# Remodelling a helical minibinder against a Bacillus JAB domain

The target was a JAB domain-containing protein from Bacillus. The surface covered by the binder was mixed in character. A helix running from K59 to M72 supplied acidic residues (E60, E63, E70), two lysines (K59, K71) and greasy ones (V62, L66, I67). Beside it lay F31, E75, V76 and L79 on strands, and loop residues including F56, I57, H58, P99, N100 and V103.

Target sequence: MNEMFLTMNLNVHTEMIQAGLRNLPNEICGFLSGRNNSITTWTEMKNISSNHNTFFIHKETVEEALISIEKMSEEVIALAHSHPKTNPRPSYLDLRNHPNPTVKMVIVSFKYKNPILKCYDINKLTYKEISIFVNK

The starting design was a 71-residue minibinder that met this surface with two helices. From helix 1, F19, F23, V26 and K30 faced the target helix. From helix 2, R53 and K56 paired with E70 and E75, while L60, Y63 and F64 covered the greasy residues.

Starting design: MKKIDKKEYEELSEGFEDFRKKFFKVPLKKVGVENEDELTPNMLPKVIKMKKRFLKYIGLFIYFYLRQLLN

Folding the sequences together gives this model.
């Protein structure tokens, strides 16, 4: 019983899926935060790029998200983004650019009729899937 | 990787310091002070945790900056 796992509130899962659907074919990005491996909040960071093949978030948007999470007495558990057309596996760029091993990566794929959400522990260019369970 | 010029670097550095001040106000207020000079020894454990979170969040800033450059 040494395997790490995360939990996610159902409303957080629903909010994130709805945000992803509303923004297709564009990616969404945001923070999943909470306490003690329990994800209780989705904080979306909207892409403001007018160029449809780029993903750009103002630094102020990131700052506001982190301050909001701190105000809720929560901590960032995962950085989440969507794959509108590909499977939920990390790309090479996802792995190369992942900020540090203390933040998990969550990917939600809209490739299939039913969205698929996966969570990964990232270390440099390697990854390992982590169980994530949605609580009602 | 695109290299940033001196003016861009200075603007980023000023923005980062501004964020640091805003971010630290949150946990300082929770322990009932306005600045680090007012901290007492019994407040240190919460301050240490806050500084660790901030170090994690520096990496998040760098990630978003690099992702914009590489995409």
């Amino acid at each position: 019983m040494n395997e790490m796992f995360l939990t996610m509130n159902l409303n957080v899962h629903t909010e994130m899926i709805q945000a992803g659907l509303r923004n297709l074919p564009n990616e969404i990005c945001g923070f999943l935060s909470g306490r003690n491996n329990s994800i209780t909040t989705w904080t979306e960071m909207k892409n403001i790029s007018s160029n449809h093949n780029t993903f750009f978030i103002h630094k102020e948007t990131v700052e506001e998200a982190l301050i909001s999470i701190e105000k809720m007495s929560e901590e960032v558990i995962a950085l989440a983004h969507s794959h509108p057309k590909t499977n939920p596996r990390p790309s090479y760029l996802d792995l190369r650019n992942h900020p540090n091993p203390t933040v998990k990566m969550v990917i939600v794929s809209f490739k299939y009729k039913n969205p698929i959400l996966k969570c990964y522990d990232i270390n440099k260019l390697t990854y390992k899937e982590i169980s994530i369970f949605v609580n009602k | 990787m695109k290299k940033i010029d001196k003016k861009e670097y200075e603007e980023l550095s000023e923005g980062f310091e501004d964020f640091r001040k805003k971010f630290f106000k949150v946990p300082l207020k929770k322990v009932g002070v306005e600045n680090e000079d007012e901290l007492t020894p019994n407040m240190l454990p919460k301050v240490i945790k806050m500084k660790k979170r901030f170090l994690k969040y520096i990496g998040l800033f760098i990630y978003f900056y690099l992702r914009q450059l590489l995409n």

Mutations were tried in turn, each on the current lead, which was replaced only when a design ranked better. Every structure, contact and ranking below was computed, not measured, so experiments could disagree.

## 1. G59→S

G59 sat on helix 2 and made only slight contact with the target's P99. The mutation added a small hydroxyl-bearing side chain.

The design ranked about level with the current lead, with predicted affinity essentially unchanged, and the lead stayed. S59 hydrogen-bonded to N100, but the backbone hydrogen bond from K56 to that same residue disappeared. The exchange may explain the flat result.

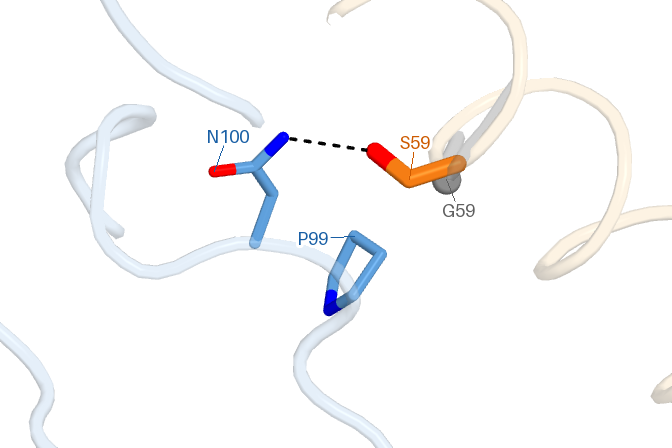
Close-up of G59→S, with the old side chain gray, the new one orange and target residues P99 and N100 blue. Each close-up shows one of several predicted models, with close polar atoms joined by dashes; the discussion ignores those that don't recur across predictions.

## 2. F61→Y

F61, on helix 2, packed against the target's E63. Tyrosine kept the aromatic ring and added a hydroxyl.

Predicted affinity barely moved, and the starting design remained the lead. Y61 still packed on E63 and also hydrogen-bonded to it, while R67 gained a hydrogen bond to the backbone of F55. Against that, L60 lost V76, Y63 lost L79 and F64 lost C29. These greasy losses plausibly offset the polar gains.

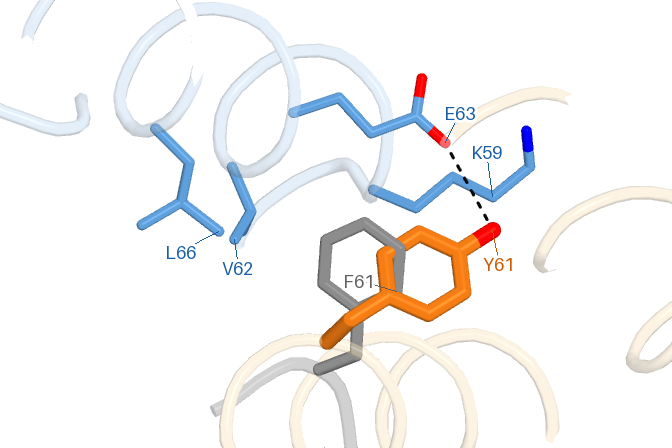
Close-up of F61→Y, with target residues K59, V62, E63 and L66.

## 3. K30→F

K30, on helix 1, hydrogen-bonded through its side chain to the backbone of E70 and to S73. Phenylalanine replaced a charged, polar group with a greasy ring.

This design ranked far worse, and the mutation was dropped. The model gave no trustworthy placement for the variant, so its contacts cannot be read. The likely reason is that phenylalanine's side chain cannot form the hydrogen bonds that lysine made.

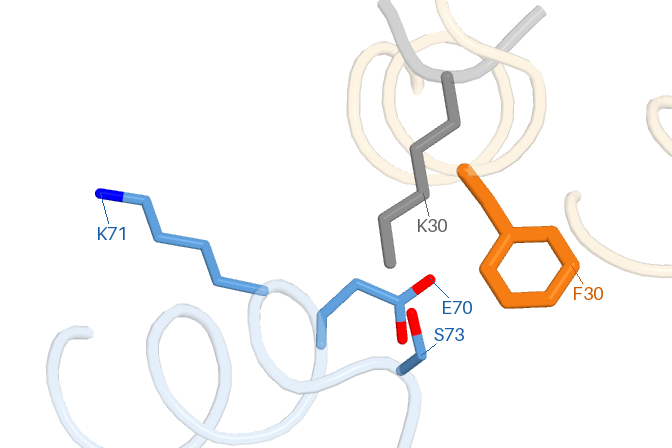
Close-up of K30→F, with the variant laid onto the earlier design's pose beside target residues E70, K71 and S73.

## 4. F23→Y and F61→R

Two aromatic residues changed together. F23, on helix 1, packed on E70; F61, on helix 2, packed on E63. One mutation added a hydroxyl, and the other swapped a ring for a positive charge.

Predicted affinity fell sharply, and the lead was kept. Again no reliable pose emerged. Arginine near E63 might look attractive on charge alone, yet the pair failed in the model. Which mutation did the damage cannot be told from this design.

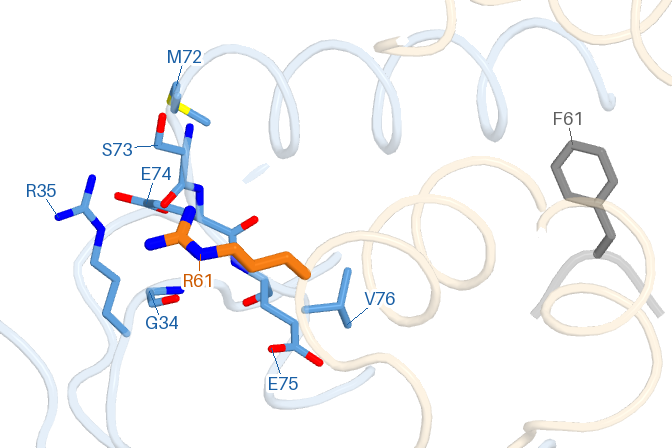
Close-up of F61→R, with the variant laid onto the earlier design's pose beside target residues G34, R35, M72, S73, E74, E75 and V76.

## 5. G59→S and Q68→E

G59→S returned, this time with a mutation near the end of helix 2. G59 made slight contact with P99, and Q68 packed on F56. Glutamate is about the size of glutamine but carries a negative charge.

The pair ranked better and became the current lead. S59 packed on N100 and hydrogen-bonded to it. E68 packed on H58 and hydrogen-bonded to the backbone of K59, although it also sat near the like-charged E60. Elsewhere, K22 formed a salt bridge with E63, and Y63 lost L79. Since G59→S alone had changed little, Q68→E or the combination probably mattered, perhaps through the new polar contact at K59.

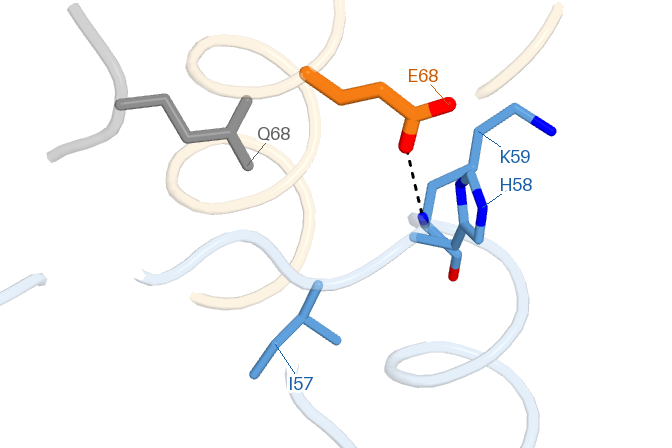
Close-up of Q68→E, with the old binder laid onto the new pose beside target residues I57, H58 and K59.

## 6. F23→Y and F64→H

F23 still packed on E70. F64, on helix 2, sat among M45, I57, V62 and L79, a greasy set of neighbours. Here tyrosine replaced the first residue and histidine the second.

The design ranked far worse and was not carried forward. Its pose was too uncertain to yield contacts. Histidine is more polar than phenylalanine and so probably suited those neighbours poorly, but F23→Y was also present and the two effects cannot be separated.

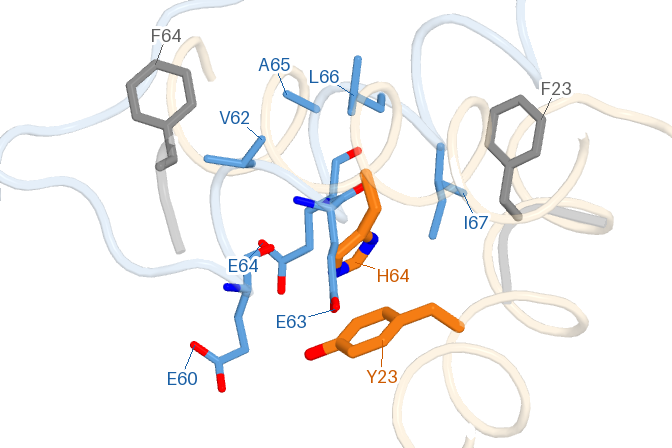
Close-up of F64→H and F23→Y, with the variant laid onto the earlier design's pose beside target residues E60, V62, E63, E64, A65, L66 and I67.

## 7. F64→R

Position 64 was now changed alone. The phenylalanine, still packed on M45, I57, V62 and L79, gave way to a long, positively charged side chain.

Predicted affinity dropped steeply, and the lead from design 5 stood. No dependable pose was found. With only one mutation present, the loss belonged to this position, most likely because a charge is costly among greasy residues.

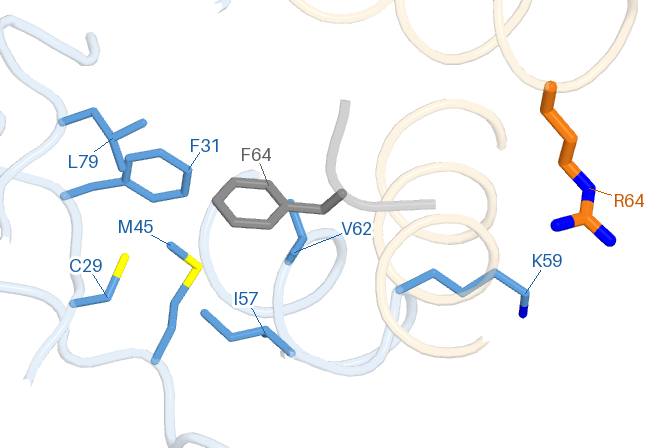
Close-up of F64→R, with the variant laid onto the earlier design's pose beside target residues C29, F31, M45, I57, K59, V62 and L79.

## 8. N71→Q

N71, the binder's last residue, packed on F56 from a loop. Glutamine has the same amide group on a slightly longer side chain.

This design ranked better and became the new lead. Q71 packed on F56 just as N71 had. E68 gained a hydrogen bond to H58, while K56 lost its backbone hydrogen bond to N100. The contacts changed too little to give a firm explanation.

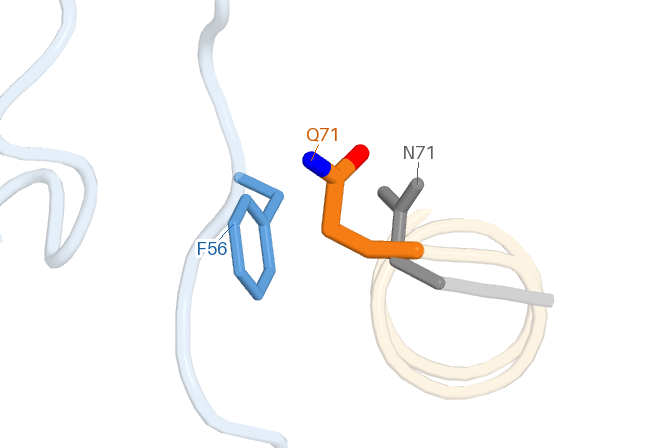
Close-up of N71→Q, with target residue F56.

## 9. Y65→A

Y65, on helix 2, packed against K59. Alanine cut the side chain back to a single methyl group.

The design ranked worse, so Y65 was retained. A65 still touched K59, and K56 regained its backbone hydrogen bond to N100, but L60 lost V76. Alanine probably offered too little bulk to cover K59 well.

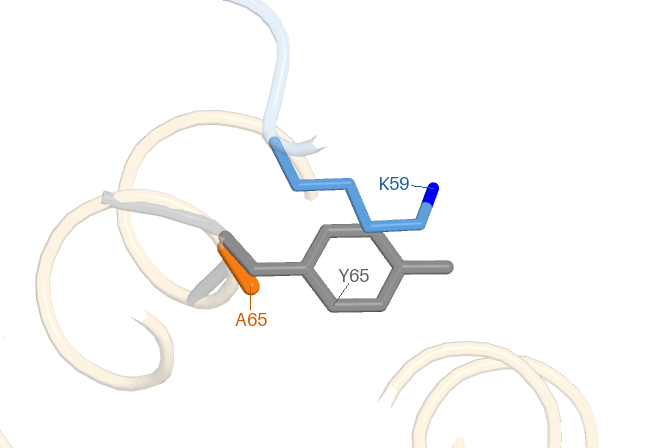
Close-up of Y65→A, with target residue K59.

## 10. K56→F

K56, on helix 2, formed a salt bridge with E75, hydrogen-bonded through its side chain to the backbone of V76, and packed on V103. Phenylalanine could offer only greasy contact.

Predicted affinity fell by a large margin, and K56 stayed. The variant had no reliable pose. Loss of the positive charge opposite E75 is the simplest explanation.

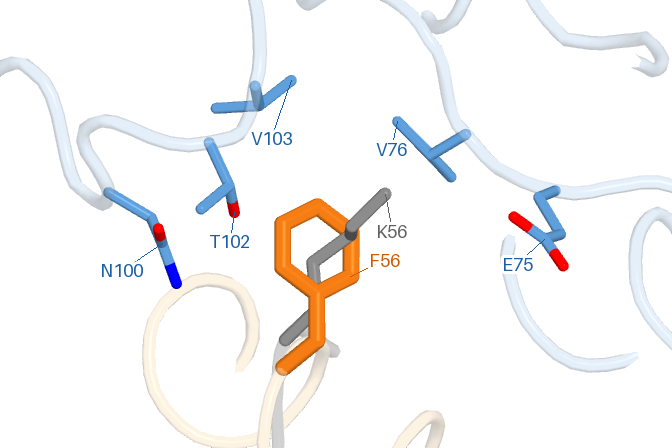
Close-up of K56→F, with target residues E75, V76, N100, T102 and V103.

## 11. V26→Y

V26, on helix 1, packed on E70 and K71. Tyrosine was much larger and brought both a ring and a hydroxyl.

The outcome was far worse, and the lead did not change. Y26 kept K71 but lost E70. K30 lost its hydrogen bond to the backbone of E70, L60 lost V76 and F61 lost K59, although E68 gained packing and a salt bridge with K59. The added bulk probably disturbed neighbouring contacts.

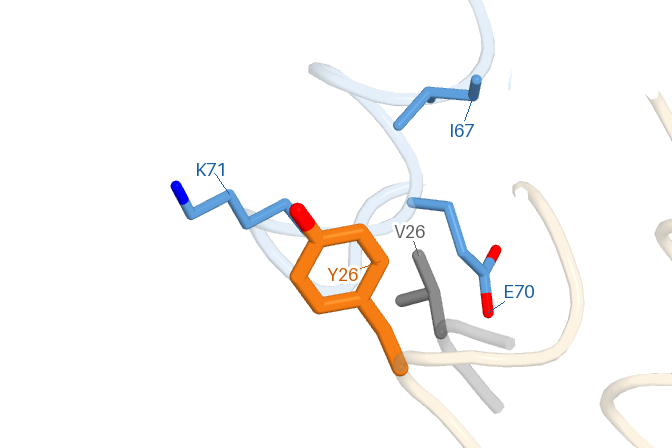
Close-up of V26→Y, with target residues I67, E70 and K71.

## 12. D5→N and K56→F

D5, in a loop, had no steady contact with the target; its mutation removed a negative charge. K56 still held E75, the backbone of V76 and V103, and was again replaced by phenylalanine.

The pair ranked far worse and was set aside, without a trustworthy pose. K56→F had already failed alone, so its loss of charge probably weighed heavily here too. The effect of D5→N remained unknown.

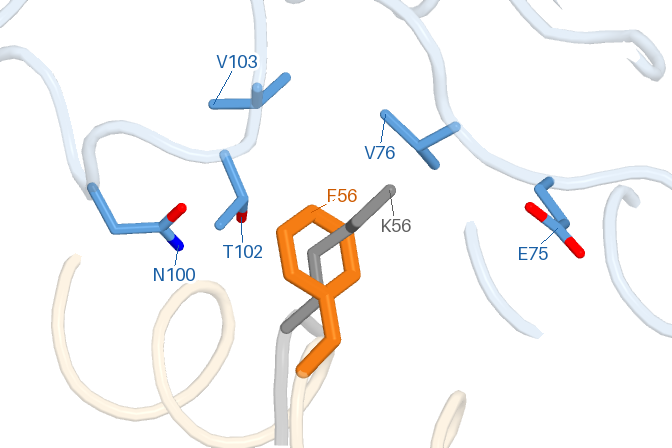
Close-up of K56→F, with target residues E75, V76, N100, T102 and V103.

## 13. L60→I

L60, on helix 2, packed on F31, V76, P99 and V103. Isoleucine has the same number of carbons, branched closer to the backbone.

Predicted affinity rose, and this design took over as the lead. I60 packed on F31 and P99, fewer residues than before, while R53 gained packing on E70 and K56 on T102. A slightly different greasy shape may have suited the site, but the contacts alone do not account for the gain.

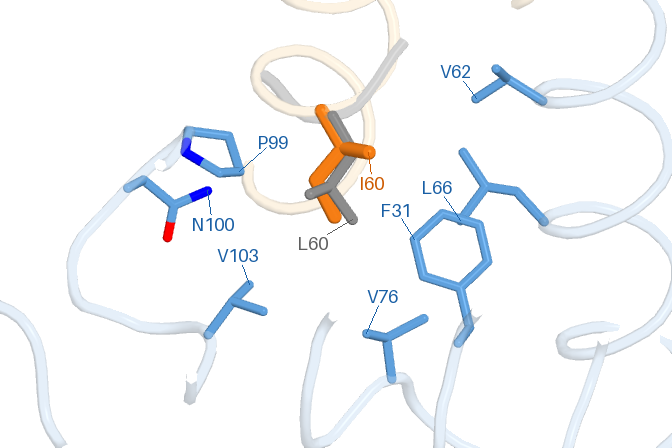
Close-up of L60→I, with target residues F31, V62, L66, V76, P99, N100 and V103.

## 14. Y65→L and R67→Q

Y65 packed on K59, and R67 lay only loosely near F55 and F56. Leucine replaced the first, removing the ring but keeping substantial greasy bulk. Glutamine replaced the second, removing a positive charge.

The pair ranked better and became the current lead. L65 still packed on K59, and Q67 made only faint contact with F56. K22 gained packing on E63 and F23 on I67, while E68 lost its hydrogen bond to H58. Leucine may have kept the bulk that alanine lacked, but the two mutations' shares cannot be separated.

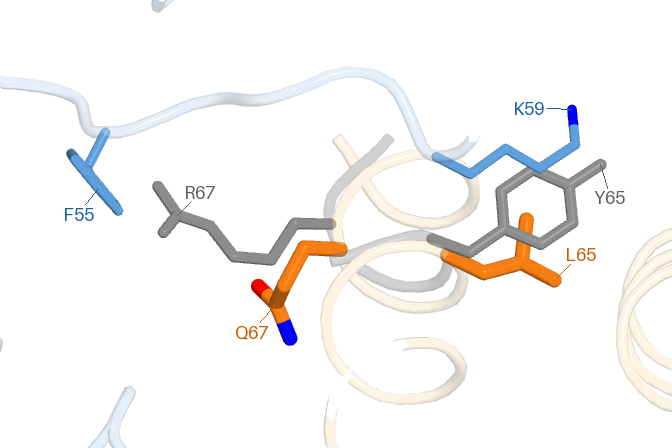
Close-up of R67→Q and Y65→L, with target residues F55 and K59.

## 15. K56→F and Q67→R

K56 kept its contacts with E75, V76 and V103, and Q67 its faint one with F56. This design placed phenylalanine at 56 and restored arginine at 67.

It ranked far worse, leaving the lead as it was. No usable pose resulted. The lost charge at position 56 is again a likely contributor, and the restored arginine cannot be judged separately.

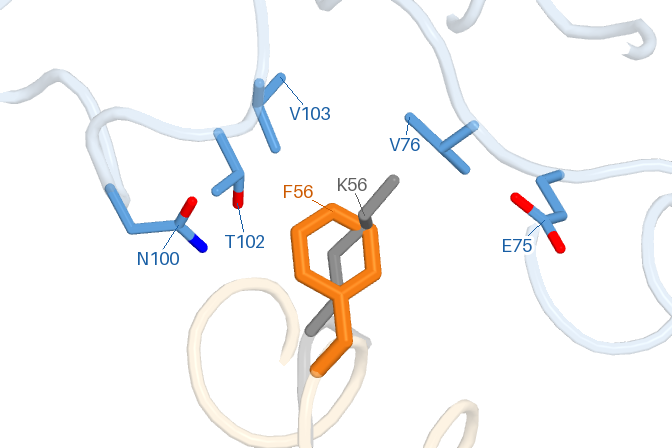
Close-up of K56→F, with target residues E75, V76, N100, T102 and V103.

## 16. F54→Y and K56→F

F54, on helix 2, made no steady contact with the target, and tyrosine added a hydroxyl there. K56, with its contacts to E75, V76 and V103 intact, was once more exchanged for phenylalanine.

Predicted affinity collapsed again, and neither mutation was kept. The pose was unreliable. Position 56 offers a sufficient explanation, which leaves F54→Y untested on its own.

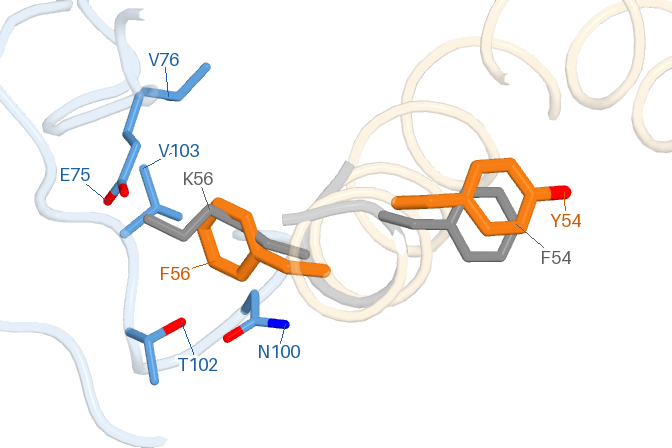
Close-up of K56→F and F54→Y, with target residues E75, V76, N100, T102 and V103.

## 17. F54→Y and F61→Y

F54 still lacked a steady target contact, while F61 packed on K59 and E63. Both became tyrosine.

The design ranked far worse, and the lead from design 14 was retained. Y61 kept K59 but lost E63, F23 lost I67, and Y54 still made no steady contact. F61→Y alone had been nearly neutral in the starting design, so F54→Y, the pairing or the altered background may be responsible. The contacts do not decide among them.

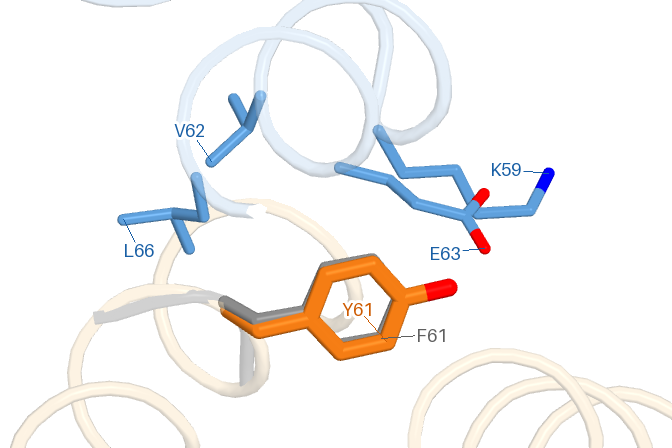
Close-up of F61→Y, with target residues K59, V62, E63 and L66.

## The best design

The best design was the lead from design 14. It carried G59→S, L60→I, Y65→L, R67→Q, Q68→E and N71→Q, and ranked far better than the starting design. Its predicted interface was confident.

Final design: MKKIDKKEYEELSEGFEDFRKKFFKVPLKKVGVENEDELTPNMLPKVIKMKKRFLKYISIFIYFLLQELLQ

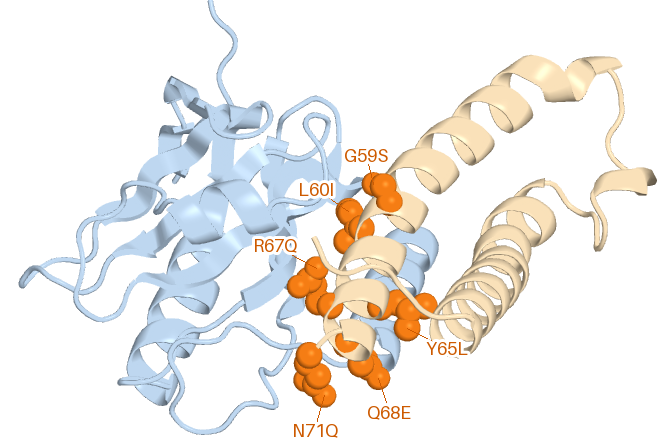
The whole final complex, with the target pale blue, the binder pale orange and the side chains that differ from the start shown as orange spheres.

## What this target wants from a binder

The predictions favor a lysine at position 56, where it meets E75, the backbone of V76 and V103. Phenylalanine there failed alone and in every combination tried. They also favor lysine at 30, which reaches the backbone of E70 and K71 as well as S73; the one greasy replacement fared far worse.

Position 64 calls for a greasy side chain against I57, V62 and L79. Arginine failed there alone, and histidine failed alongside another mutation. Position 60 also suits a greasy residue, with isoleucine ranking above leucine near F31, P99 and V103. At 26, compact valine was preferred to bulky tyrosine beside E70 and K71.

Over K59, position 65 appears to need bulk: alanine ranked worse than tyrosine, while leucine was accepted in a pair that ranked better. Near the end of helix 2, glutamate at 68 and glutamine at 71 accompanied gains around K59 and F56, though glutamate was tested only with G59→S, which alone did little.

Some lessons remain open. Phenylalanine is the safer choice at 23, 54 and 61, but the failures there came in combinations, and tyrosine at 61 was nearly neutral alone. Above all, the predictions advise against giving up the lysines that meet E70, S73 and E75, or placing charge among the target's greasy residues.